The target was prefoldin subunit beta.

Target sequence: MAENIQQQIMEFEKNRNQLLGISAQKQQLQVQSQTLKITLEELDKTTEKQVYKATGNILILADTDKVKKETKEKMESADLRLKTIVKQEESLVNKLNKLRSEIETAQKELMGNQVIQADDGEKKAKK

Starting minibinder: SVDFVFFLGGKDGEPDGKTPREAAEEILAFLRNNPNVREVEFIAPSEEDAEEVMRLLQELRAQQ

Folding the sequences together gives this model.
């Protein structure tokens, strides 16, 4: 009984840690999708046939049309991944709510049993 | 890391908006709000603006 509650608490903490990771990934995907959309909109406005891509200390000249295509593909991929992560987050939240309720119920039952047993022991200790 | 892409605005002389400093500050604010992101990619219509943003990012991050 006490070991079962301990296992439920460990499972709760495991899933809570997973949710923290999933929520961070969701935020990153939301920001990634937003920045890619803004970049694609600006690329559609530019008249330059070539643009510069910069990462760290590396600067690369690239065709604007190719960068537009790459940016659109990255945006669509990020949006698809975001749909999946939202479902995973929702599933973890539901699981945590169920585990919390189960743990609370088991704890109340354990505390009630301990009180009843202590009362019985006191009666028999009278001599 | 390179999955995050920013656009720096237009080439010098075009009415596109953002200065290199404004772009660098926006990227730094993004990185502060997203500590798991170590590196970003940005796109600029001119070499001069791209190099200035790269320089500013290195300079401002070293101050933190």

All structures were computed, and every change in binding reflects a model's assessment of the interface, not a measurement.

With F4L/S46R, predicted binding held about steady. The binder's first-strand Phe4 had rested against the target's Gln28, Val31 and Gln32, whereas the smaller leucine reached only Gln32. Loop residue 46 merely grazed target Tyr52 as either serine or arginine. Neither swap was kept.

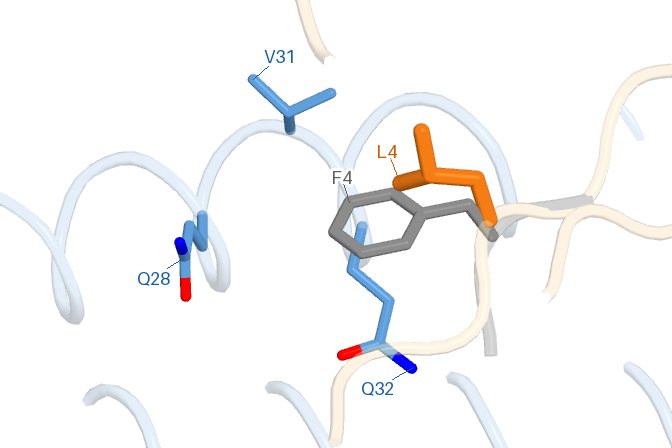
F4L beside target Gln28, Val31 and Gln32, with the old side chain in gray, the new one in orange and target residues in blue. These views use one predicted model apiece and draw its polar contacts as dashes; the discussion ignores those that don't recur across predictions.

Carrying A44F/E47D, the modelled complex appeared far less stable than with the parent sequence. The binder's Ala44 had paired its second-strand backbone with target Tyr52, and Glu47 in the second helix had leaned on the same tyrosine. The mutant could not be placed reliably, so any explanation is tentative: a bulky ring may have disturbed the strand pairing, or aspartate may have been too short.

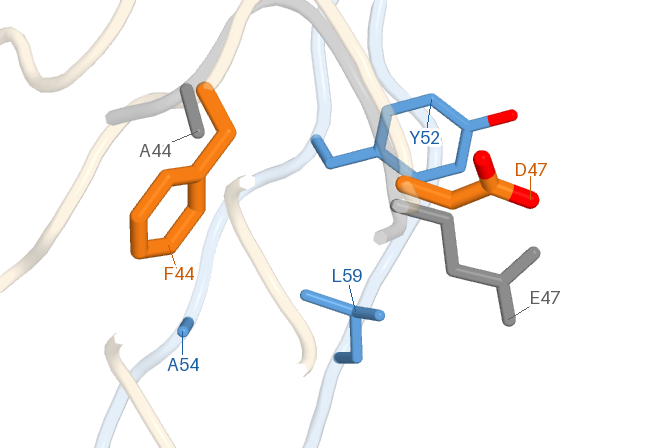
A44F/E47D near target Tyr52, Ala54 and Leu59.

For the D3E/P45E mutant, predicted affinity rose. Binder residue 3 kept its backbone hydrogen bond to target Gln32. In the loop after the second strand, Pro45 had only skimmed the target, but Glu45 hydrogen-bonded to target Thr46 and lay against Glu48. That new anchor was the likelier source of the gain, although the swaps were not separated. This became the parent sequence.

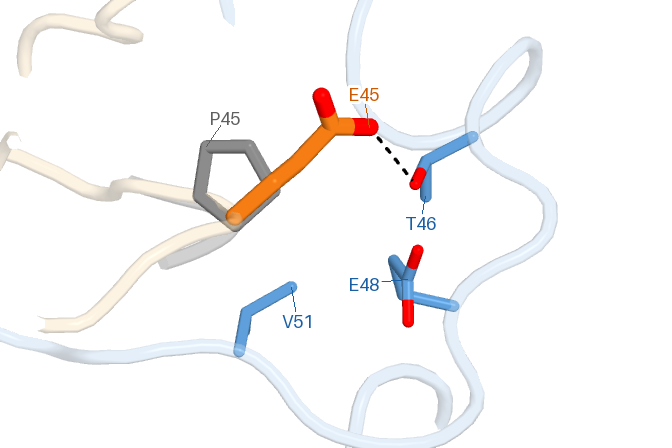
P45E with target Thr46, Glu48 and Val51.

Predicted affinity after E3T/F42I was essentially unchanged. The binder's Thr3 still bonded to target Gln32 through its backbone. On the second strand, Ile42 gave up the phenylalanine's packing on target Ala54 but preserved the backbone pairing with it. Both positions seemed to rely mainly on main-chain bonds, which many side chains can support. The parent sequence stayed.

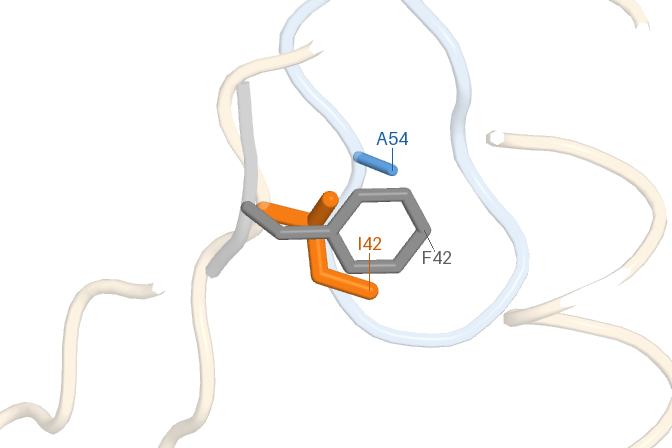
F42I next to target Ala54.

E3S/F7T moved predicted binding downward. The binder's first-strand Phe7 had covered Thr39, Glu42 and Leu43 on a target helix and made a backbone hydrogen bond to Thr39; threonine only brushed Glu42. The backbone bond from binder residue 3 also shifted from target Gln32 to Thr35. Losing the broad aromatic surface plausibly loosened this strand, and the swaps were dropped.

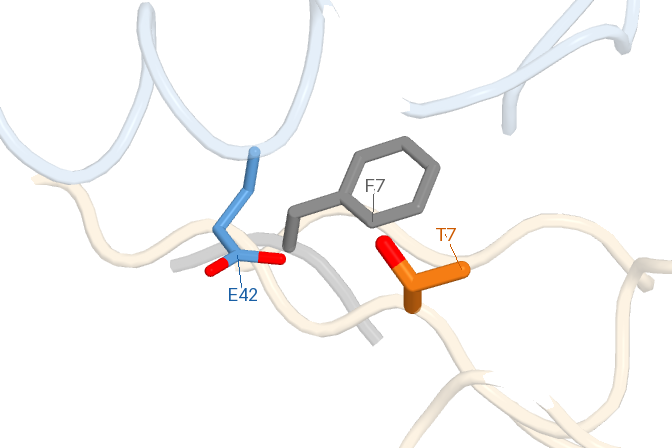
F7T near target Glu42, with the old binder laid onto the new pose.

With A44Y/M54Q/Q58Y, modelled binding weakened. The binder's Tyr44 retained the pairing with target Tyr52 and added contact with Ala54. In the binder's second helix, however, Met54 had spread over target Ala54, Asn57, Ile58 and Leu59, while glutamine reached only Ala54, and Tyr58 found no lasting partner. A polar amide probably suited this largely nonpolar patch less than methionine did, though the ring at 44 may also have cost something. None of these swaps was retained.

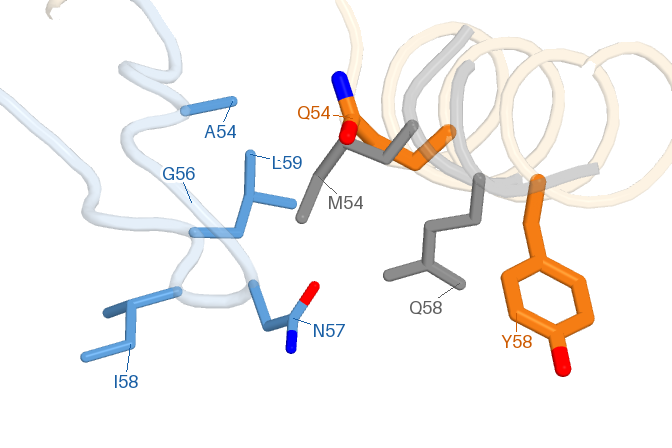
M54Q/Q58Y with target Ala54, Gly56, Asn57, Ile58 and Leu59.

Carrying F7L/E41Q, the predicted complex looked much less stable than that of the parent sequence. The binder's Leu7 touched only target Glu42, abandoning Thr39 and Leu43. On the second strand, Gln41 kept a hydrogen bond to target Thr55 but lost the packing on Lys53 and, being neutral, the salt bridge to Lys74. Either swap could have contributed, but hydrophobicity alone did not reproduce the contacts of Phe7. The mutant was discarded.

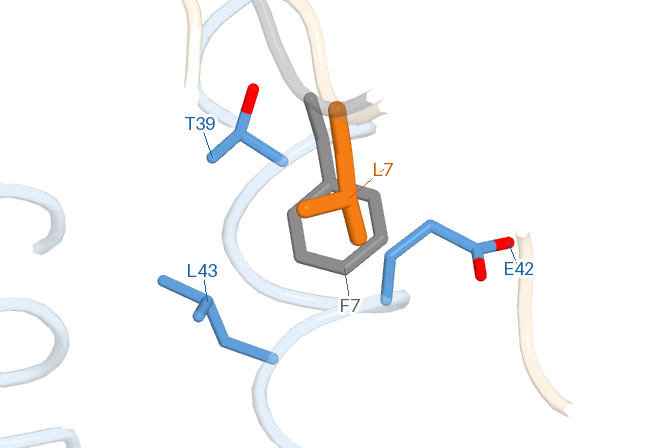
F7L against target Thr39, Glu42 and Leu43.

For the F42A/E51D mutant, computed affinity fell, and the parent sequence stood. The binder's Ala42 still paired with target Ala54 but no longer packed against it, and helix residue 51 stayed at the fringe of target Leu59. Isoleucine had lost the same packing without apparent penalty, so the contacts did not explain the decline. Alanine may have left the binder's own core underfilled.

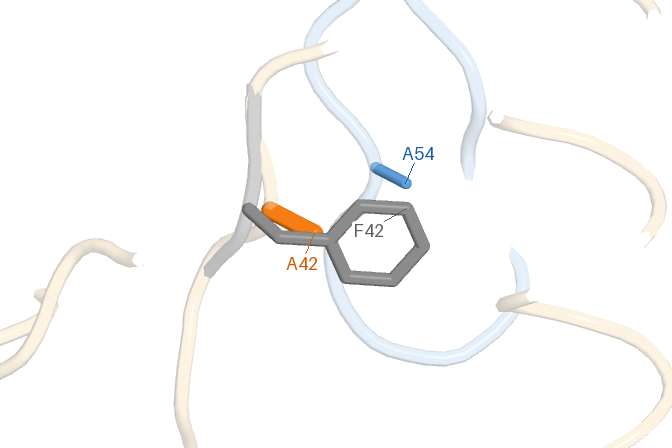
F42A beside target Ala54.

After F42I/E47K, expected affinity was about the same. The binder's Ile42 again preserved the strand pairing with target Ala54. Lys47 lay against target Tyr52, as glutamate had, and also reached Leu59. Tolerance of a charge reversal suggested that the side chain's aliphatic stem mattered more than its tip. The pair was not adopted.

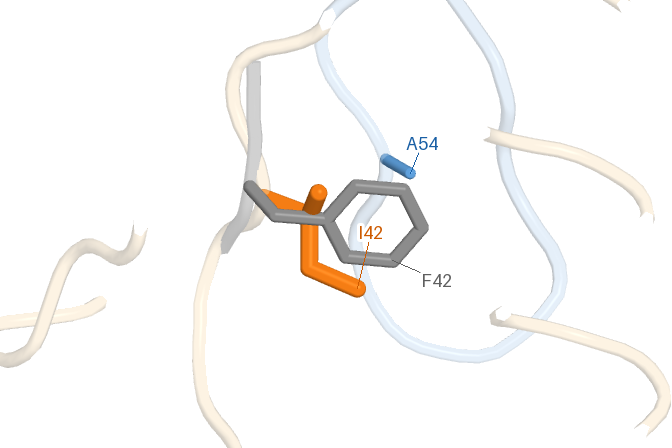
F42I and target Ala54.

The predicted direction for F4L/E45A was downward. The binder's Leu4 left target Gln28, Val31 and Gln32 for Thr35, while Ala45 lost the hydrogen bond to Thr46 and scarcely reached Glu48. Since F4L had been tolerated in an earlier mutant, suspicion fell mainly on the removal of Glu45. Both swaps were set aside.

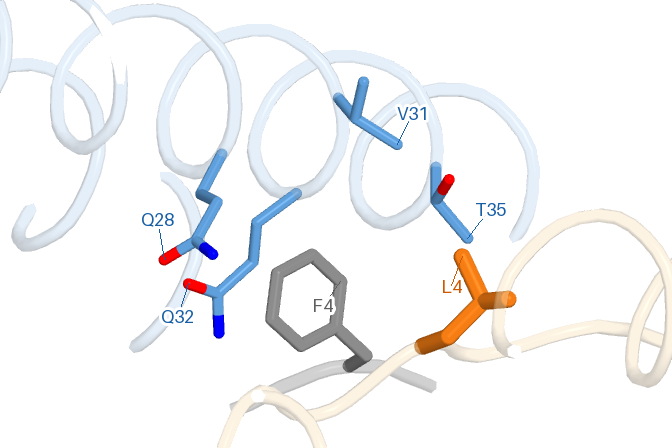
F4L among target Gln28, Val31, Gln32 and Thr35.

With E45N/E47G, predicted binding weakened, leaving the parent sequence in place. The binder's Asn45, polar but shorter than glutamate, engaged neither target Thr46 nor Glu48. Gly47 had no side chain to lay on target Tyr52, and glycine also tends to destabilize helices. Both positions appeared to need reach, though their shares of the loss were unknown.

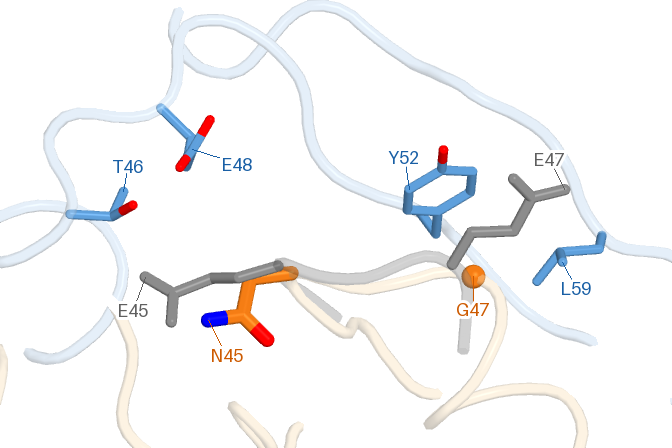
E45N/E47G with target Thr46, Glu48, Tyr52 and Leu59.

Carrying N36D/F42H, the modelled complex appeared about as stable as before. Binder loop residue 36 remained marginal to target Gln28. His42 kept both the backbone pairing and the packing on target Ala54, suggesting that a more polar ring could stand in for phenylalanine. The parent sequence was retained.

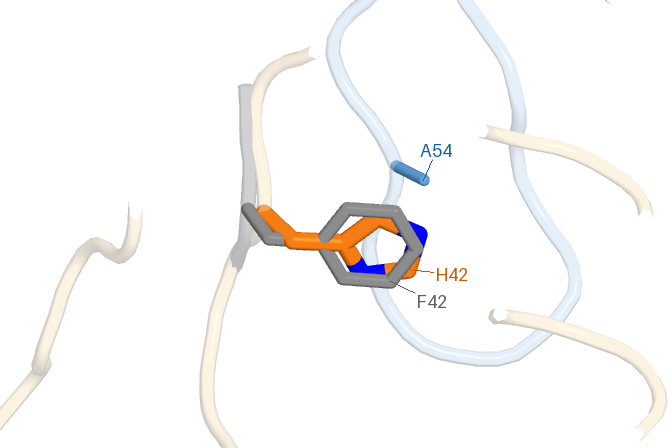
F42H next to target Ala54.

For the F4I/F7L/F42N mutant, predicted affinity fell steeply. The swaps removed the binder's rings from target Val31 and its neighbors, from the Thr39 and Leu43 patch, and from Ala54. No trustworthy pose emerged, so new contacts could not be read. F7L had now featured in two large losses, but the other swaps may have added to this one, and none was kept.

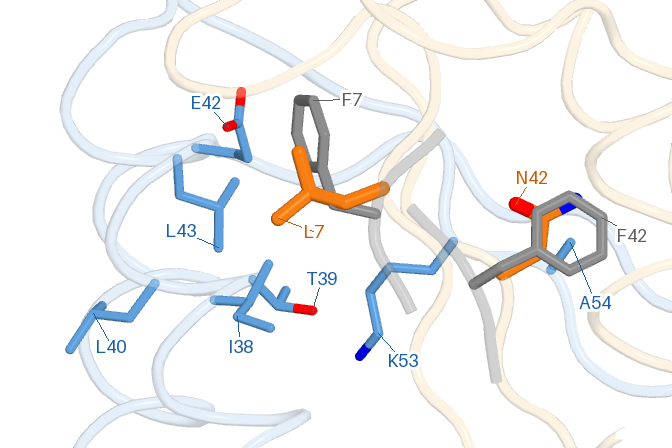
F7L/F42N laid onto the earlier design's pose, with target Ile38, Thr39, Leu40, Glu42, Leu43, Lys53 and Ala54.

Predicted affinity after D16R/F42I improved. The binder's loop residue Asp16 had made no consistent contact, whereas arginine, longer and positive, formed a salt bridge with target Glu42. The binder's Ile42 paired with target Ala54 as before, and its Glu3 gained a salt bridge to target Arg81. F42I had appeared in two neutral mutants, which pointed to Arg16 without isolating it. Both swaps entered the parent sequence.

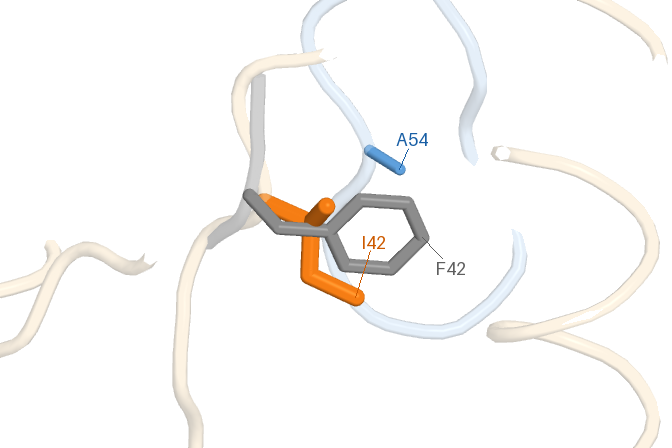
F42I alongside target Ala54.

F30L/N36G/E47K sent predicted binding upward. In the binder's first helix, Leu30 touched target Val31 just as phenylalanine had. Gly36 lost a hydrogen bond to target Gln28, and Lys47 matched the glutamate's contacts with Tyr52 and Leu59. These contacts offered no clear reason for the gain, but the binder's N-terminus rearranged: Val2 settled on target Gln28 and Gln32, and Glu3 traded Arg81 for Lys74. All three swaps were carried forward.

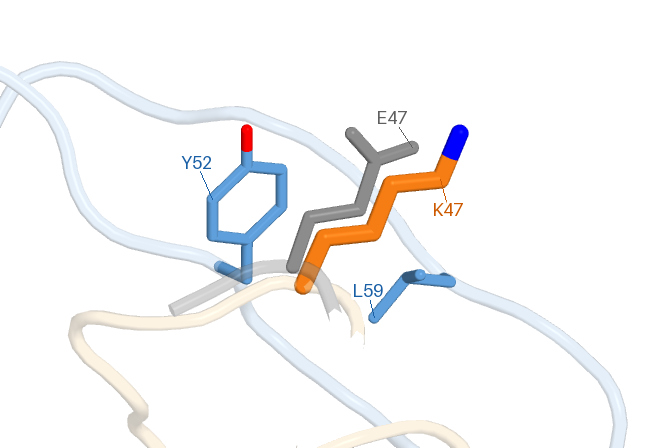
E47K with target Tyr52 and Leu59.

With I43L/E45M, modelled binding weakened sharply. The binder's second-strand Ile43 had fitted against target Leu43, Val51 and Val67; leucine kept only Val67 of these and touched Lys53 instead. Met45 lay on target Thr46, Glu48 and Val51 but lacked the glutamate's hydrogen bond. The hydrophobic cluster may prefer a beta-branched shape, and extra packing at 45 did not make up for the losses. The mutant was dropped.

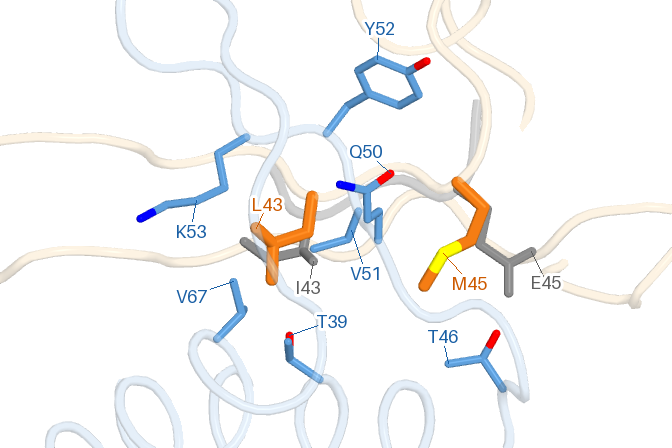
I43L/E45M amid target Thr39, Thr46, Gln50, Val51, Tyr52, Lys53 and Val67.

Carrying E3V/Q58R, the predicted complex seemed as stable as that of the parent sequence. The binder's Val3 kept the backbone bond to target Gln32 while losing the Lys74 salt bridge, and Arg58 gave up a hydrogen bond to target Asn57. These peripheral side-chain bonds apparently added little. Neither swap was adopted.

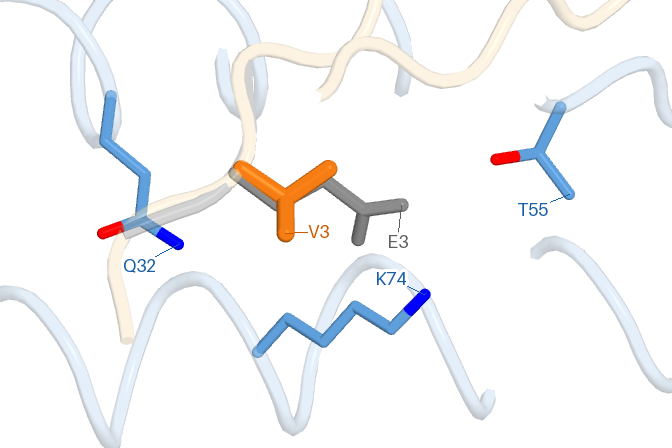
E3V near target Gln32, Thr55 and Lys74.

For the N34H/Q58T mutant, computed affinity stayed roughly level. In a binder loop, His34 exchanged a hydrogen bond to target Gln27 for packing on Gln27 and Val31, perhaps an even trade. Thr58 fell away from the target, again suggesting that the bond to Asn57 was dispensable. The parent sequence stood.

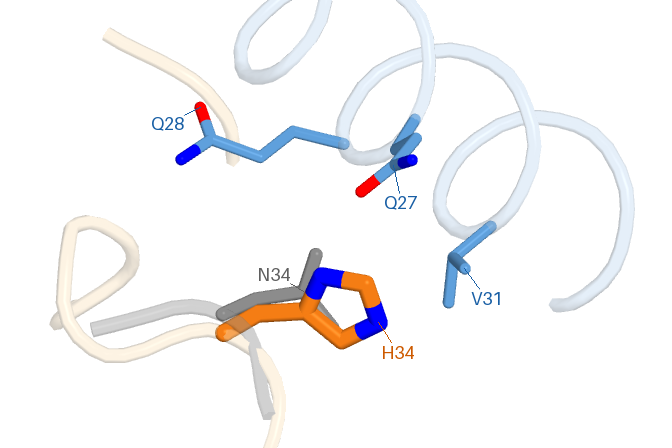
N34H with target Gln27, Gln28 and Val31.

After E41R/K47E, predicted affinity was little changed, and the swaps were not kept. The binder's Arg41 lost the salt bridge to target Lys74 and put positive charge near it and Lys53, though it hydrogen-bonded to Thr55. Glu47 packed on target Tyr52 and Leu59 as lysine had. Unless the swaps offset each other, neither charge was critical, which also pointed to F7L as the main liability in F7L/E41Q.

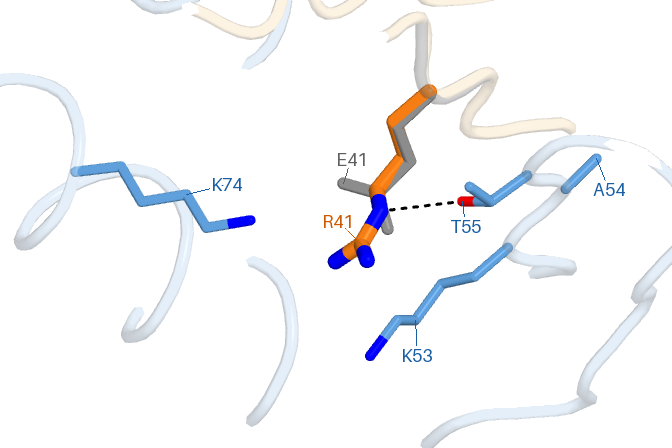
E41R near target Lys53, Ala54, Thr55 and Lys74.

The best design carried D3E/D16R/F30L/N36G/F42I/P45E/E47K. It had a confidently modelled interface and was predicted to bind far better than the starting minibinder.

Final sequence: SVEFVFFLGGKDGEPRGKTPREAAEEILALLRNNPGVREVEIIAESKEDAEEVMRLLQELRAQQ

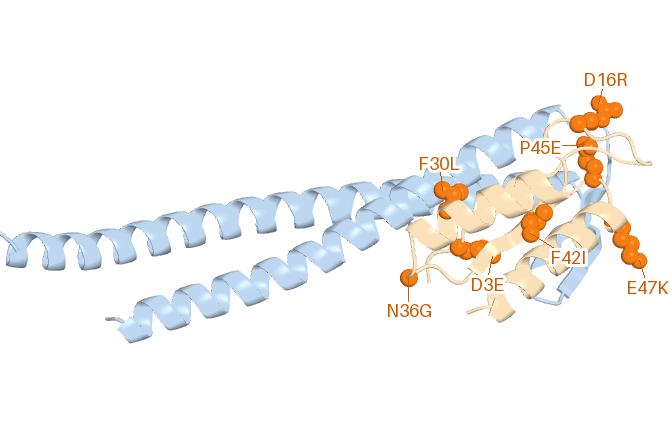
The whole final complex, with the target in pale blue, the binder in pale orange and side chains that differ from the start as orange spheres.

The predictions favored a binder that laid one strand along the target helix from Gln32 to Leu43 and paired another, through binder residues 42 and 44, with target Ala54 and Tyr52. The side chains that appeared to matter most were Phe7 over target Thr39, Glu42 and Leu43, Ile43 against target Leu43, Val51 and Val67, and Glu45 bonded to target Thr46. The models also favored a small residue at binder position 44, a long side chain of either charge at 47, methionine at 54, and isoleucine, phenylalanine or histidine at 42. Arg16 accompanied a gain, although its bridge to target Glu42 was not among the final design's contacts. Binder positions 3, 34, 41 and 58 allowed some latitude.

The predictions argued against shrinking Phe7, replacing Ile43 or Glu45, placing an aromatic ring at 44, or shortening 42 or 47 too far. Because every swap was tested in combination, these preferences remain inferences.